Engineer: A lone tryptophan sits in a strand of this site, between a valine and a leucine. The target is a DUF1653 domain-containing protein from Microbacterium, possibly just one domain of it, and the binder is a nanobody, numbered sequentially along its chain.

Target: MGLPSGAQGGSHRRREDNMDRVIDPRFESRQVTDDEWLIVDHRYGPNDLRGTVACVYRVEDGVVDVVWLRDLPLAGCYQTVFDVLEDIRRFYVHEEHKHLHAV

Starting nanobody: QVQLVETGGGLVQAGGSLRLSCAASGNTSGIAVTGWFRQAPGKQRELVAAIILSRYLLYADSVKGRFTISRDNTKGSVYLQMNSLKPEDTAVYYCAAAVANRRGSGFAYWGRGTQVTVSS

Predicted complex (target, then binder):
Amino acid sequence: MGLPSGAQGGSHRRREDNMDRVIDPRFESRQVTDDEWLIVDHRYGPNDLRGTVACVYRVEDGVVDVVWLRDLPLAGCYQTVFDVLEDIRRFYVHEEHKHLHAV
Amino acid sequence: QVQLVETGGGLVQAGGSLRLSCAASGNTSGIAVTGWFRQAPGKQRELVAAIILSRYLLYADSVKGRFTISRDNTKGSVYLQMNSLKPEDTAVYYCAAAVANRRGSGFAYWGRGTQVTVSS
Repeated sequence: MGLPSGAQGGSHRRREDNMDRVIDPRFESRQVTDDEWLIVDHRYGPNDLRGTVACVYRVEDGVVDVVWLRDLPLAGCYQTVFDVLEDIRRFYVHEEHKHLHAV
Repeated sequence: QVQLVETGGGLVQAGGSLRLSCAASGNTSGIAVTGWFRQAPGKQRELVAAIILSRYLLYADSVKGRFTISRDNTKGSVYLQMNSLKPEDTAVYYCAAAVANRRGSGFAYWGRGTQVTVSS
């Protein structure tokens, strides 16, 4: 879901900018150096250790490794930090649907 | 394989200080994160502080401003300086290490722990 990039294929009804600005993403990649990122969970305060999901670092072009600080059933390497972030988002969307149905 | 050994625990009065040390041996070149965890009786183990690669530091809210994690790159040892200690800091403190490219496992290597007891 939506960053306000404007590049949504195929849809004529654009809600992209207003929805994207109103919806702060829960998970964000924060670049620490040229080759290192943290994945943070904004449900926690900015210095709460529980809010750091993973650290990600580039091994070579097209390969990043992940060190998980939160025990998630997800892969240990990906092509980009964006792929890590999207896999986390996908996992938590699935978990949210389980809670709604379980109630 | 990585082996981790904690030292520096003990008994201290509230307001006092302790410095924990974590010595790592074995194949340490793959360590990307070193963290300090603690577990008080009847409580879940919690991450207290972590140092990522050699520069990014993370702290639990409950210890921020009182505890400092650091690394001696020459020795490869990781330290936890604990100041202004409170009785609620009483716990077994564990050093743990996480290596990259391990599927979803988090911290894979753990020390045996060192007891910290803060008396009122």

Analyst: Every structure and binding effect here is computed, not measured. The starting nanobody rests CDR2 against target Glu36, Leu38 and Leu49, CDR1 against Leu69, and CDR3 against Tyr57.

Engineer: What does the substitution Arg103Leu do in CDR3?

Analyst: Predicted binding is essentially unchanged, so the starting design remains the running best. The arginine only grazes target Leu74 and Gly76, and leucine finds no stable partner. In this pose there seems little to lose.

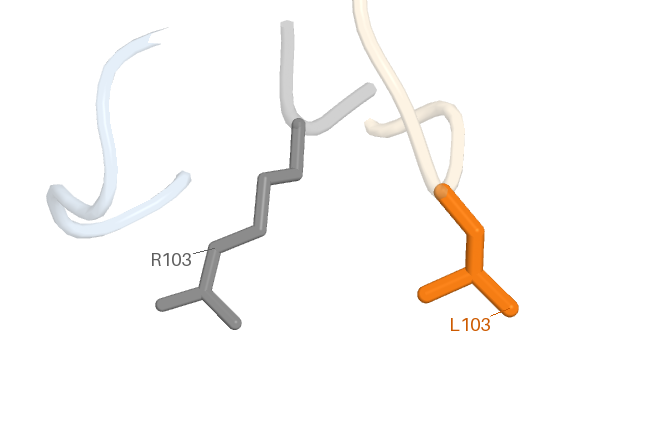
Arg103Leu, with the old binder overlaid on the new pose and no target residue near enough to draw; close-ups show old side chains gray, new ones orange and target residues blue. The close-ups each come from a single predicted structure, whose polar contacts are dashed; the discussion ignores those that don't recur across predictions.

Engineer: And Val33Pro, in CDR1?

Analyst: Predicted affinity rises sharply, and this candidate becomes the running best. Valine lies against target Leu69, whereas proline meets Val67. Binder Ile52 now covers Leu69, the Leu53 backbone hydrogen-bonds to target Tyr57, and Asp61 reaches target Asn47. The benefit may come from this wider settling of the interface.

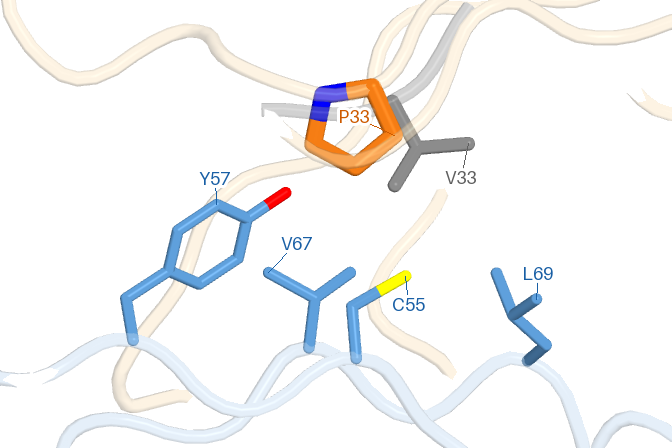
Val33Pro beside target Cys55, Tyr57, Val67 and Leu69.

Engineer: How about Tyr59Trp in CDR2 together with Gly104Ala in CDR3?

Analyst: Predicted binding is reduced. Position 59 trades a faint contact with target Leu49 for one with Asn47, while 104 loses its backbone hydrogen bond to target Leu72. Glycine allows backbone shapes that alanine resists, which could matter, but the two effects cannot be separated.

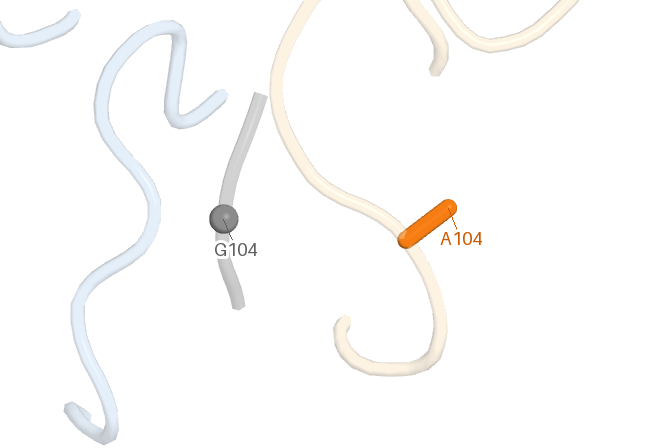
Gly104Ala, with the old binder overlaid on the new pose and no target residue near enough to draw.

Engineer: What happens with Pro33Lys?

Analyst: Predicted affinity falls steeply. Proline sits against target Val67, but with lysine the binder cannot be placed reliably. A long, charged side chain probably suits this hydrophobic spot poorly.

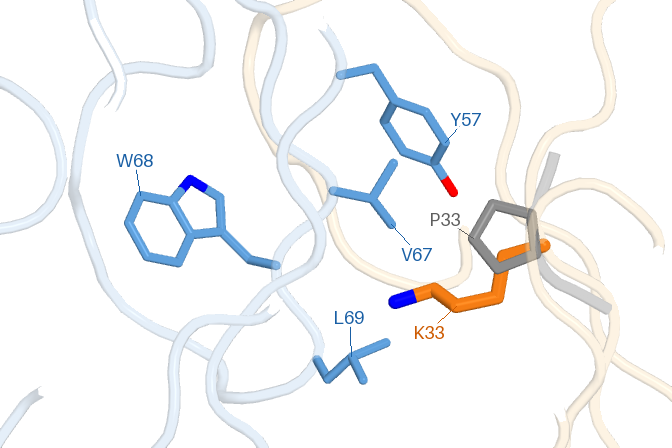
Pro33Lys, overlaid on the earlier design's pose, near target Tyr57, Val67, Trp68 and Leu69.

Engineer: Take Tyr59Asn with Ser105Arg.

Analyst: Predicted binding is greatly reduced. Either residue at 59 only brushes target Leu49. Binder Ser105 nestles against target Asp71 with a backbone hydrogen bond, whereas arginine merely skims Asp71 and Trp68, despite the inviting opposite charge. Binder Asn101 also leaves target Asp65 and Gly76. Either substitution could be responsible.

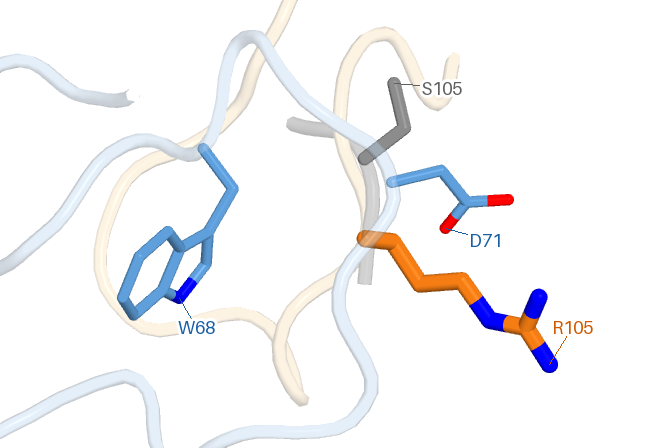
Ser105Arg beside target Trp68 and Asp71.

Engineer: What about Leu58Ile, in CDR2?

Analyst: Predicted affinity falls. Leucine presses against target Leu49 and Thr52, while isoleucine meets Asn47 instead, and binder Ile52 loses target Leu38. Branching closer to the backbone apparently fits this patch less well, even at equal size.

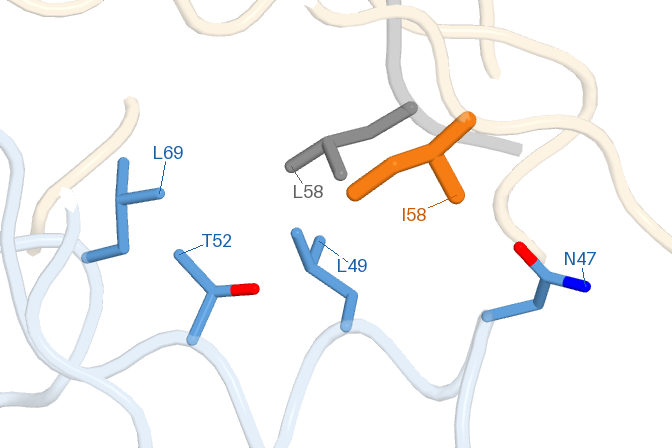
Leu58Ile among target Asn47, Leu49, Thr52 and Leu69.

Engineer: And Arg102His, in CDR3?

Analyst: That candidate reduces predicted binding. Both side chains lightly touch target Val66, Trp68 and Gly76, so the local contacts do not explain it. Elsewhere, binder Asp61 and Lys64 let go of target Asn47, and Arg103 leaves Pro73.

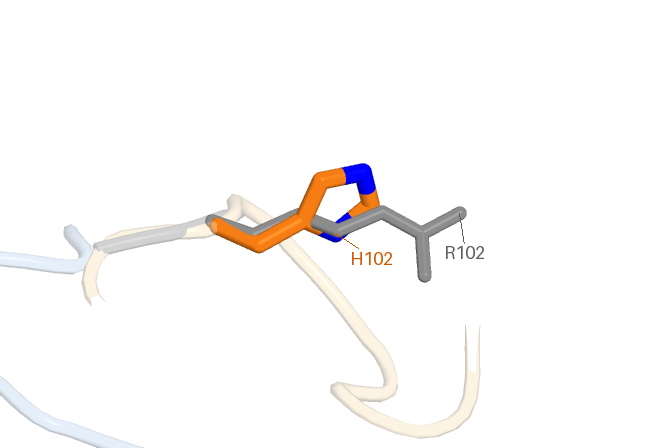
Arg102His, with no target residue near enough to draw.

Engineer: What comes of Tyr56Ile and Leu57Pro, side by side in CDR2?

Analyst: Predicted binding is improved, and both substitutions enter the running best. Tyrosine lies on target Val32 and Leu38, while isoleucine just reaches Val32. Binder position 57 has no lasting contact either way. Binder Arg55 gains a salt bridge to target Glu36, and Tyr59 a backbone hydrogen bond to Leu49. These seem to outweigh lost hydrogen bonds from binder Leu53 and Ser54, and Asp61's approach to the like-charged target Asp48.

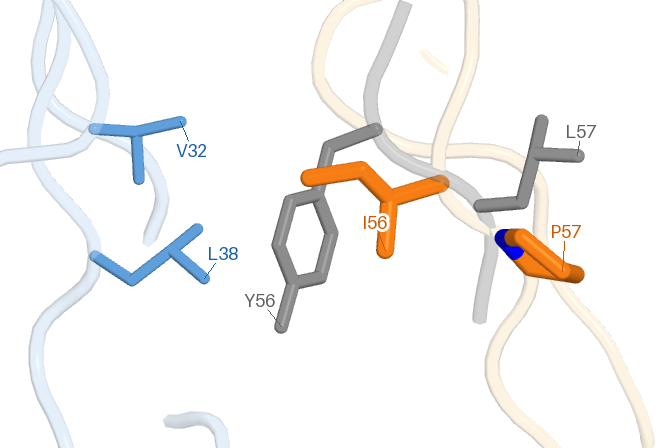
Tyr56Ile and Leu57Pro with target Val32 and Leu38.

Engineer: Suppose CDR3 takes Ala98Tyr and Ala100Trp.

Analyst: There is a large fall in predicted affinity. The alanines make only glancing contacts, whereas both rings lean on target Val67 and the tryptophan also meets Tyr57. But the binder shifts, its Pro33 loses Val67, and its Asn101 loses target Asp65 and the backbone bond to Val66. The added bulk seems to displace more useful contacts.

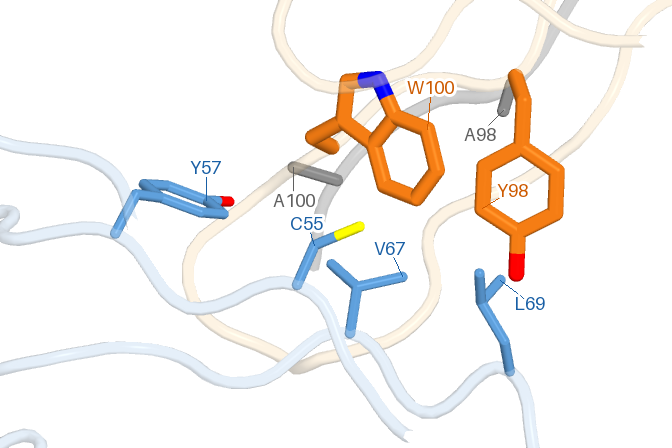
Ala100Trp and Ala98Tyr near target Cys55, Tyr57, Val67 and Leu69, with the old binder overlaid on the new pose.

Engineer: How does Arg103Phe fare?

Analyst: Predicted binding is much reduced. In the running best, the arginine hydrogen-bonds to the backbone of target Pro73 and rests on Leu74, while phenylalanine only brushes Gly76. Backbone bonds from binder Asn101 and Gly104 disappear too. Leucine was tolerated when the arginine was scarcely engaged, so the difference may reflect the newer pose as well as the ring.

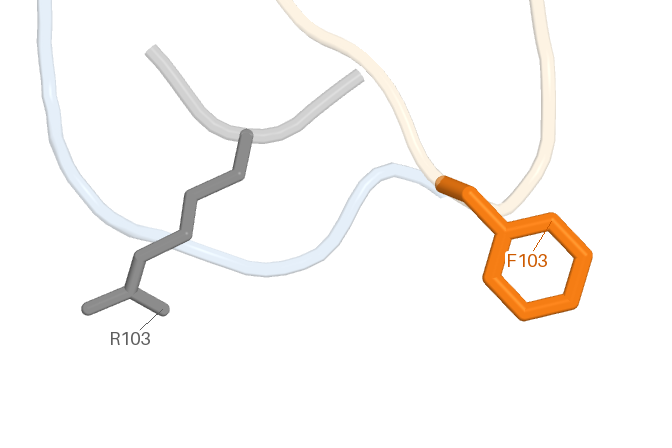
Arg103Phe, with the old binder overlaid on the new pose and no target residue near enough to draw.

Engineer: And Asn101Thr, in the same loop?

Analyst: Predicted affinity falls a long way. Asparagine sits against target Asp65 and pairs backbones with Val66, but threonine only grazes Gly76. Binder Arg103, Ser105 and Gly106 also lose contacts, with target Pro73, Asp71 and Trp68 respectively. Asparagine probably supports a loop shape that the branched threonine does not.

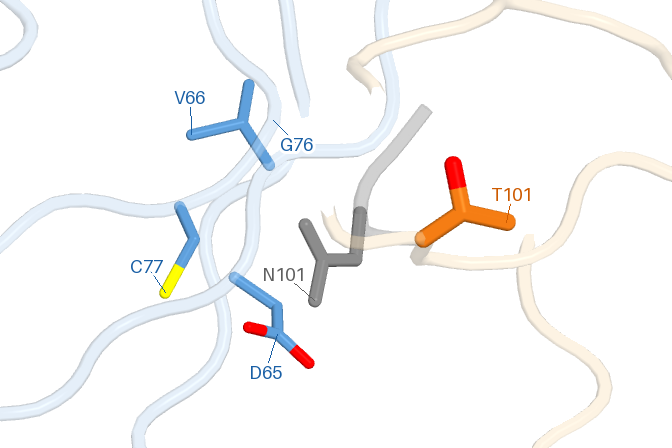
Asn101Thr near target Asp65, Val66, Gly76 and Cys77.

Engineer: What does Ile56Tyr do, with the binder's Pro57 still in place?

Analyst: It reduces predicted binding. Tyrosine swaps a light touch on target Val32 for packing against Leu38, and hydrogen bonds from binder Leu53 and Ser54 return. However, the Arg55 salt bridge to target Glu36 and the Tyr59 backbone bond to Leu49 vanish. So isoleucine itself contributes in this setting, perhaps by letting CDR2 lie differently.

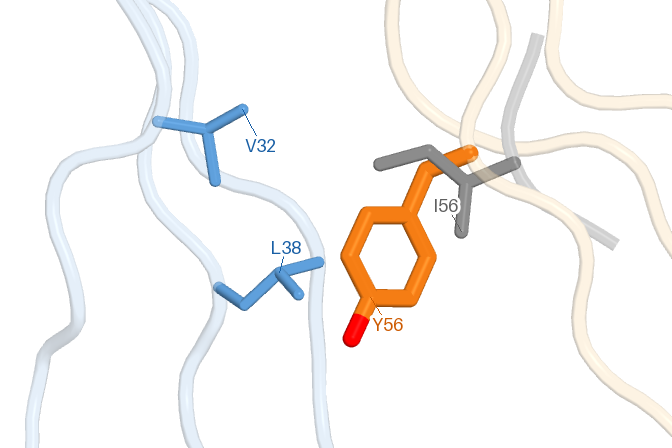
Ile56Tyr with target Val32 and Leu38.

Engineer: What about Ala100Phe alone?

Analyst: Predicted binding is sharply reduced. Alanine skims target Asp65, Val66 and Val67, while phenylalanine presses on Tyr57, Asp65 and Val67. Meanwhile binder Leu53 loses target Cys55, and Arg55 loses its salt bridge. As with the tryptophan candidate, a large ring here appears to cost more than it adds.

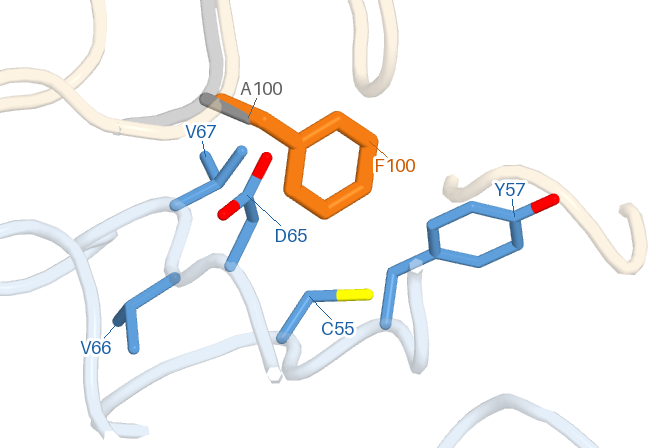
Ala100Phe among target Cys55, Tyr57, Asp65, Val66 and Val67.

Engineer: And Pro33Val, restoring the starting residue?

Analyst: Predicted affinity rises, making this the running best. Valine now rests on target Val67 just as proline does. Binder Ala50 gains target Leu49, Ile52 moves from Leu38 to Glu36, and Leu53 trades packing on Val32 and Glu36 for a backbone hydrogen bond to Glu36. Proline's earlier advantage apparently depends on the rest of the binder, which now has a different CDR2.

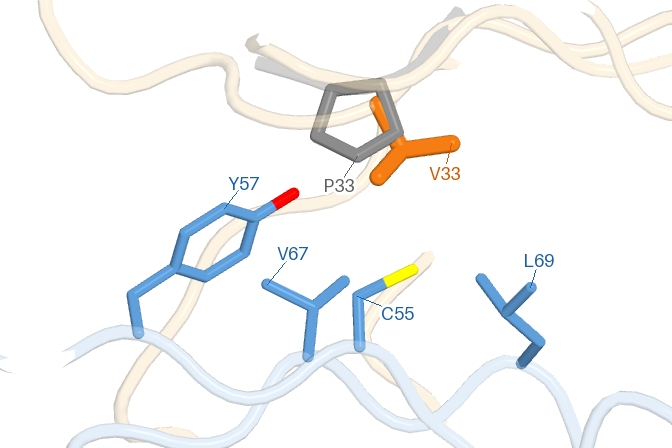
Pro33Val beside target Cys55, Tyr57, Val67 and Leu69.

Engineer: How does Ser105Ile compare?

Analyst: Predicted binding is reduced. Isoleucine spreads across target Leu69, Arg70 and Asp71, but lacks the backbone hydrogen bond to Asp71 seen with serine. Binder Ala50, Asp61 and Lys64 also lose contacts along the target's Asn47 to Leu49 stretch. Arginine lacked that bond too, suggesting a small residue fits better.

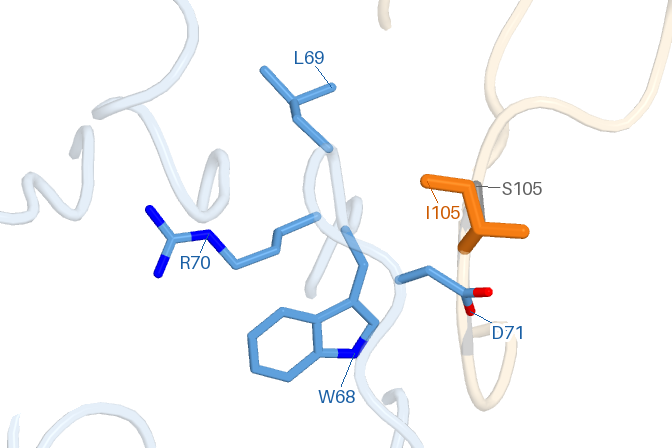
Ser105Ile beside target Trp68, Leu69, Arg70 and Asp71.

Engineer: What is the effect of Tyr59Pro?

Analyst: Predicted affinity falls heavily. Tyrosine pairs its backbone with target Leu49, whereas proline only brushes Asn47, Asp48 and Leu49. Proline has no amide hydrogen and restricts the backbone, either of which could break the pairing. Binder Ile52 and Leu53 also lose their hold on target Glu36.

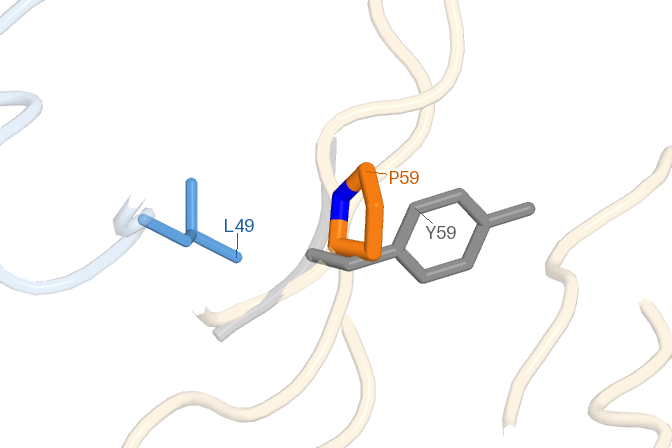
Tyr59Pro next to target Leu49.

Engineer: And Ser54Asn, in CDR2?

Analyst: Predicted binding is reduced. Serine hydrogen-bonds to target Glu36 in the running best, but asparagine settles on nothing. Binder Ile52 and the Leu53 backbone also release Glu36, and a regained Arg55 salt bridge does not compensate. The short hydroxyl side chain seems better placed for this carboxylate.

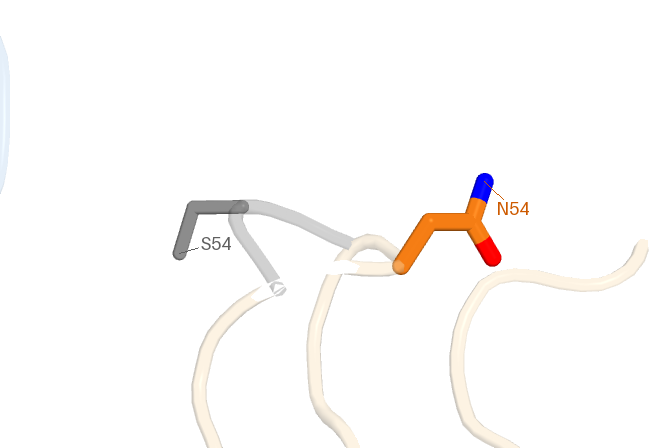
Ser54Asn, with the old binder overlaid on the new pose and no target residue near enough to draw.

Engineer: What about Leu58Pro together with Gly106Pro?

Analyst: Predicted affinity falls drastically, and no reliable binding pose emerges. Beforehand, binder Leu58 covers target Leu38 and Leu49, and Gly106 pairs backbones with Trp68. Proline could spoil either interaction, so neither substitution can be singled out.

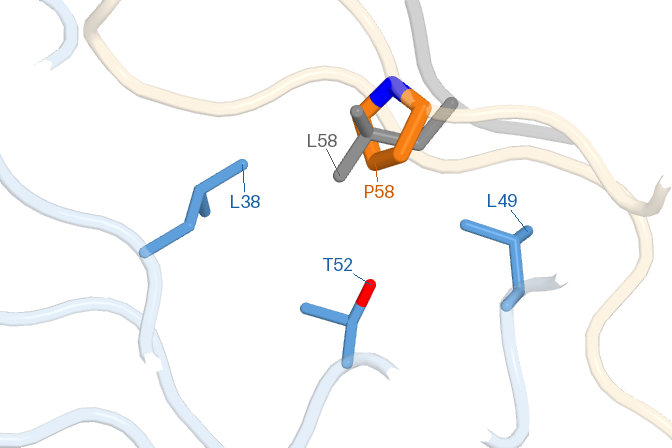
Leu58Pro with target Leu38, Leu49 and Thr52.

Engineer: Which design comes out best overall?

Analyst: The one carrying Tyr56Ile and Leu57Pro, with position 33 back at valine. Its predicted binding is greatly improved over the start, and its modelled interface is confident.

Final nanobody: QVQLVETGGGLVQAGGSLRLSCAASGNTSGIAVTGWFRQAPGKQRELVAAIILSRIPLYADSVKGRFTISRDNTKGSVYLQMNSLKPEDTAVYYCAAAVANRRGSGFAYWGRGTQVTVSS

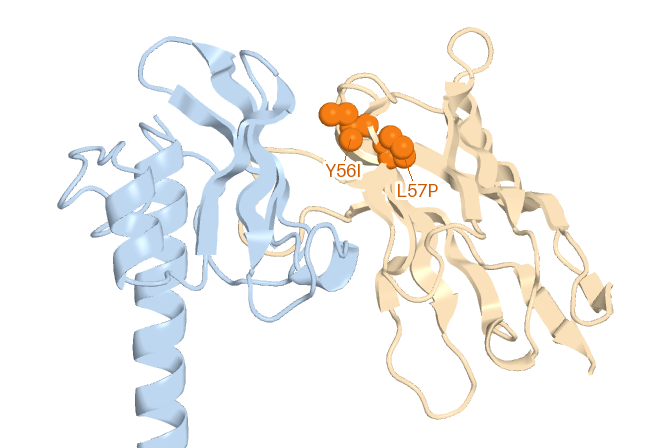
The final complex, target pale blue and binder pale orange, with side chains that differ from the start as orange spheres.

Engineer: So what does this target want from a binder?

Analyst: The predictions favor a CDR3 that follows the target's backbone, with binder Asn101 bonding to Val66, Gly106 to Trp68, Ser105 to Asp71, Gly104 to Leu72 and Arg103 to Pro73. They also favor keeping binder Arg102, and a small residue at 100.

Elsewhere they favor a compact nonpolar residue at binder 33 against target Val67, Ser54 at target Glu36, and isoleucine at 56 beside the binder's Pro57. Binder Leu58 should cover target Leu38 and Leu49, with the Tyr59 backbone free to pair with Leu49.

They disfavor lysine at binder 33, proline at 59, large rings at 100, phenylalanine at 103 and bulk at 105. On this surface, extra packing tends not to repay the polar contacts it displaces.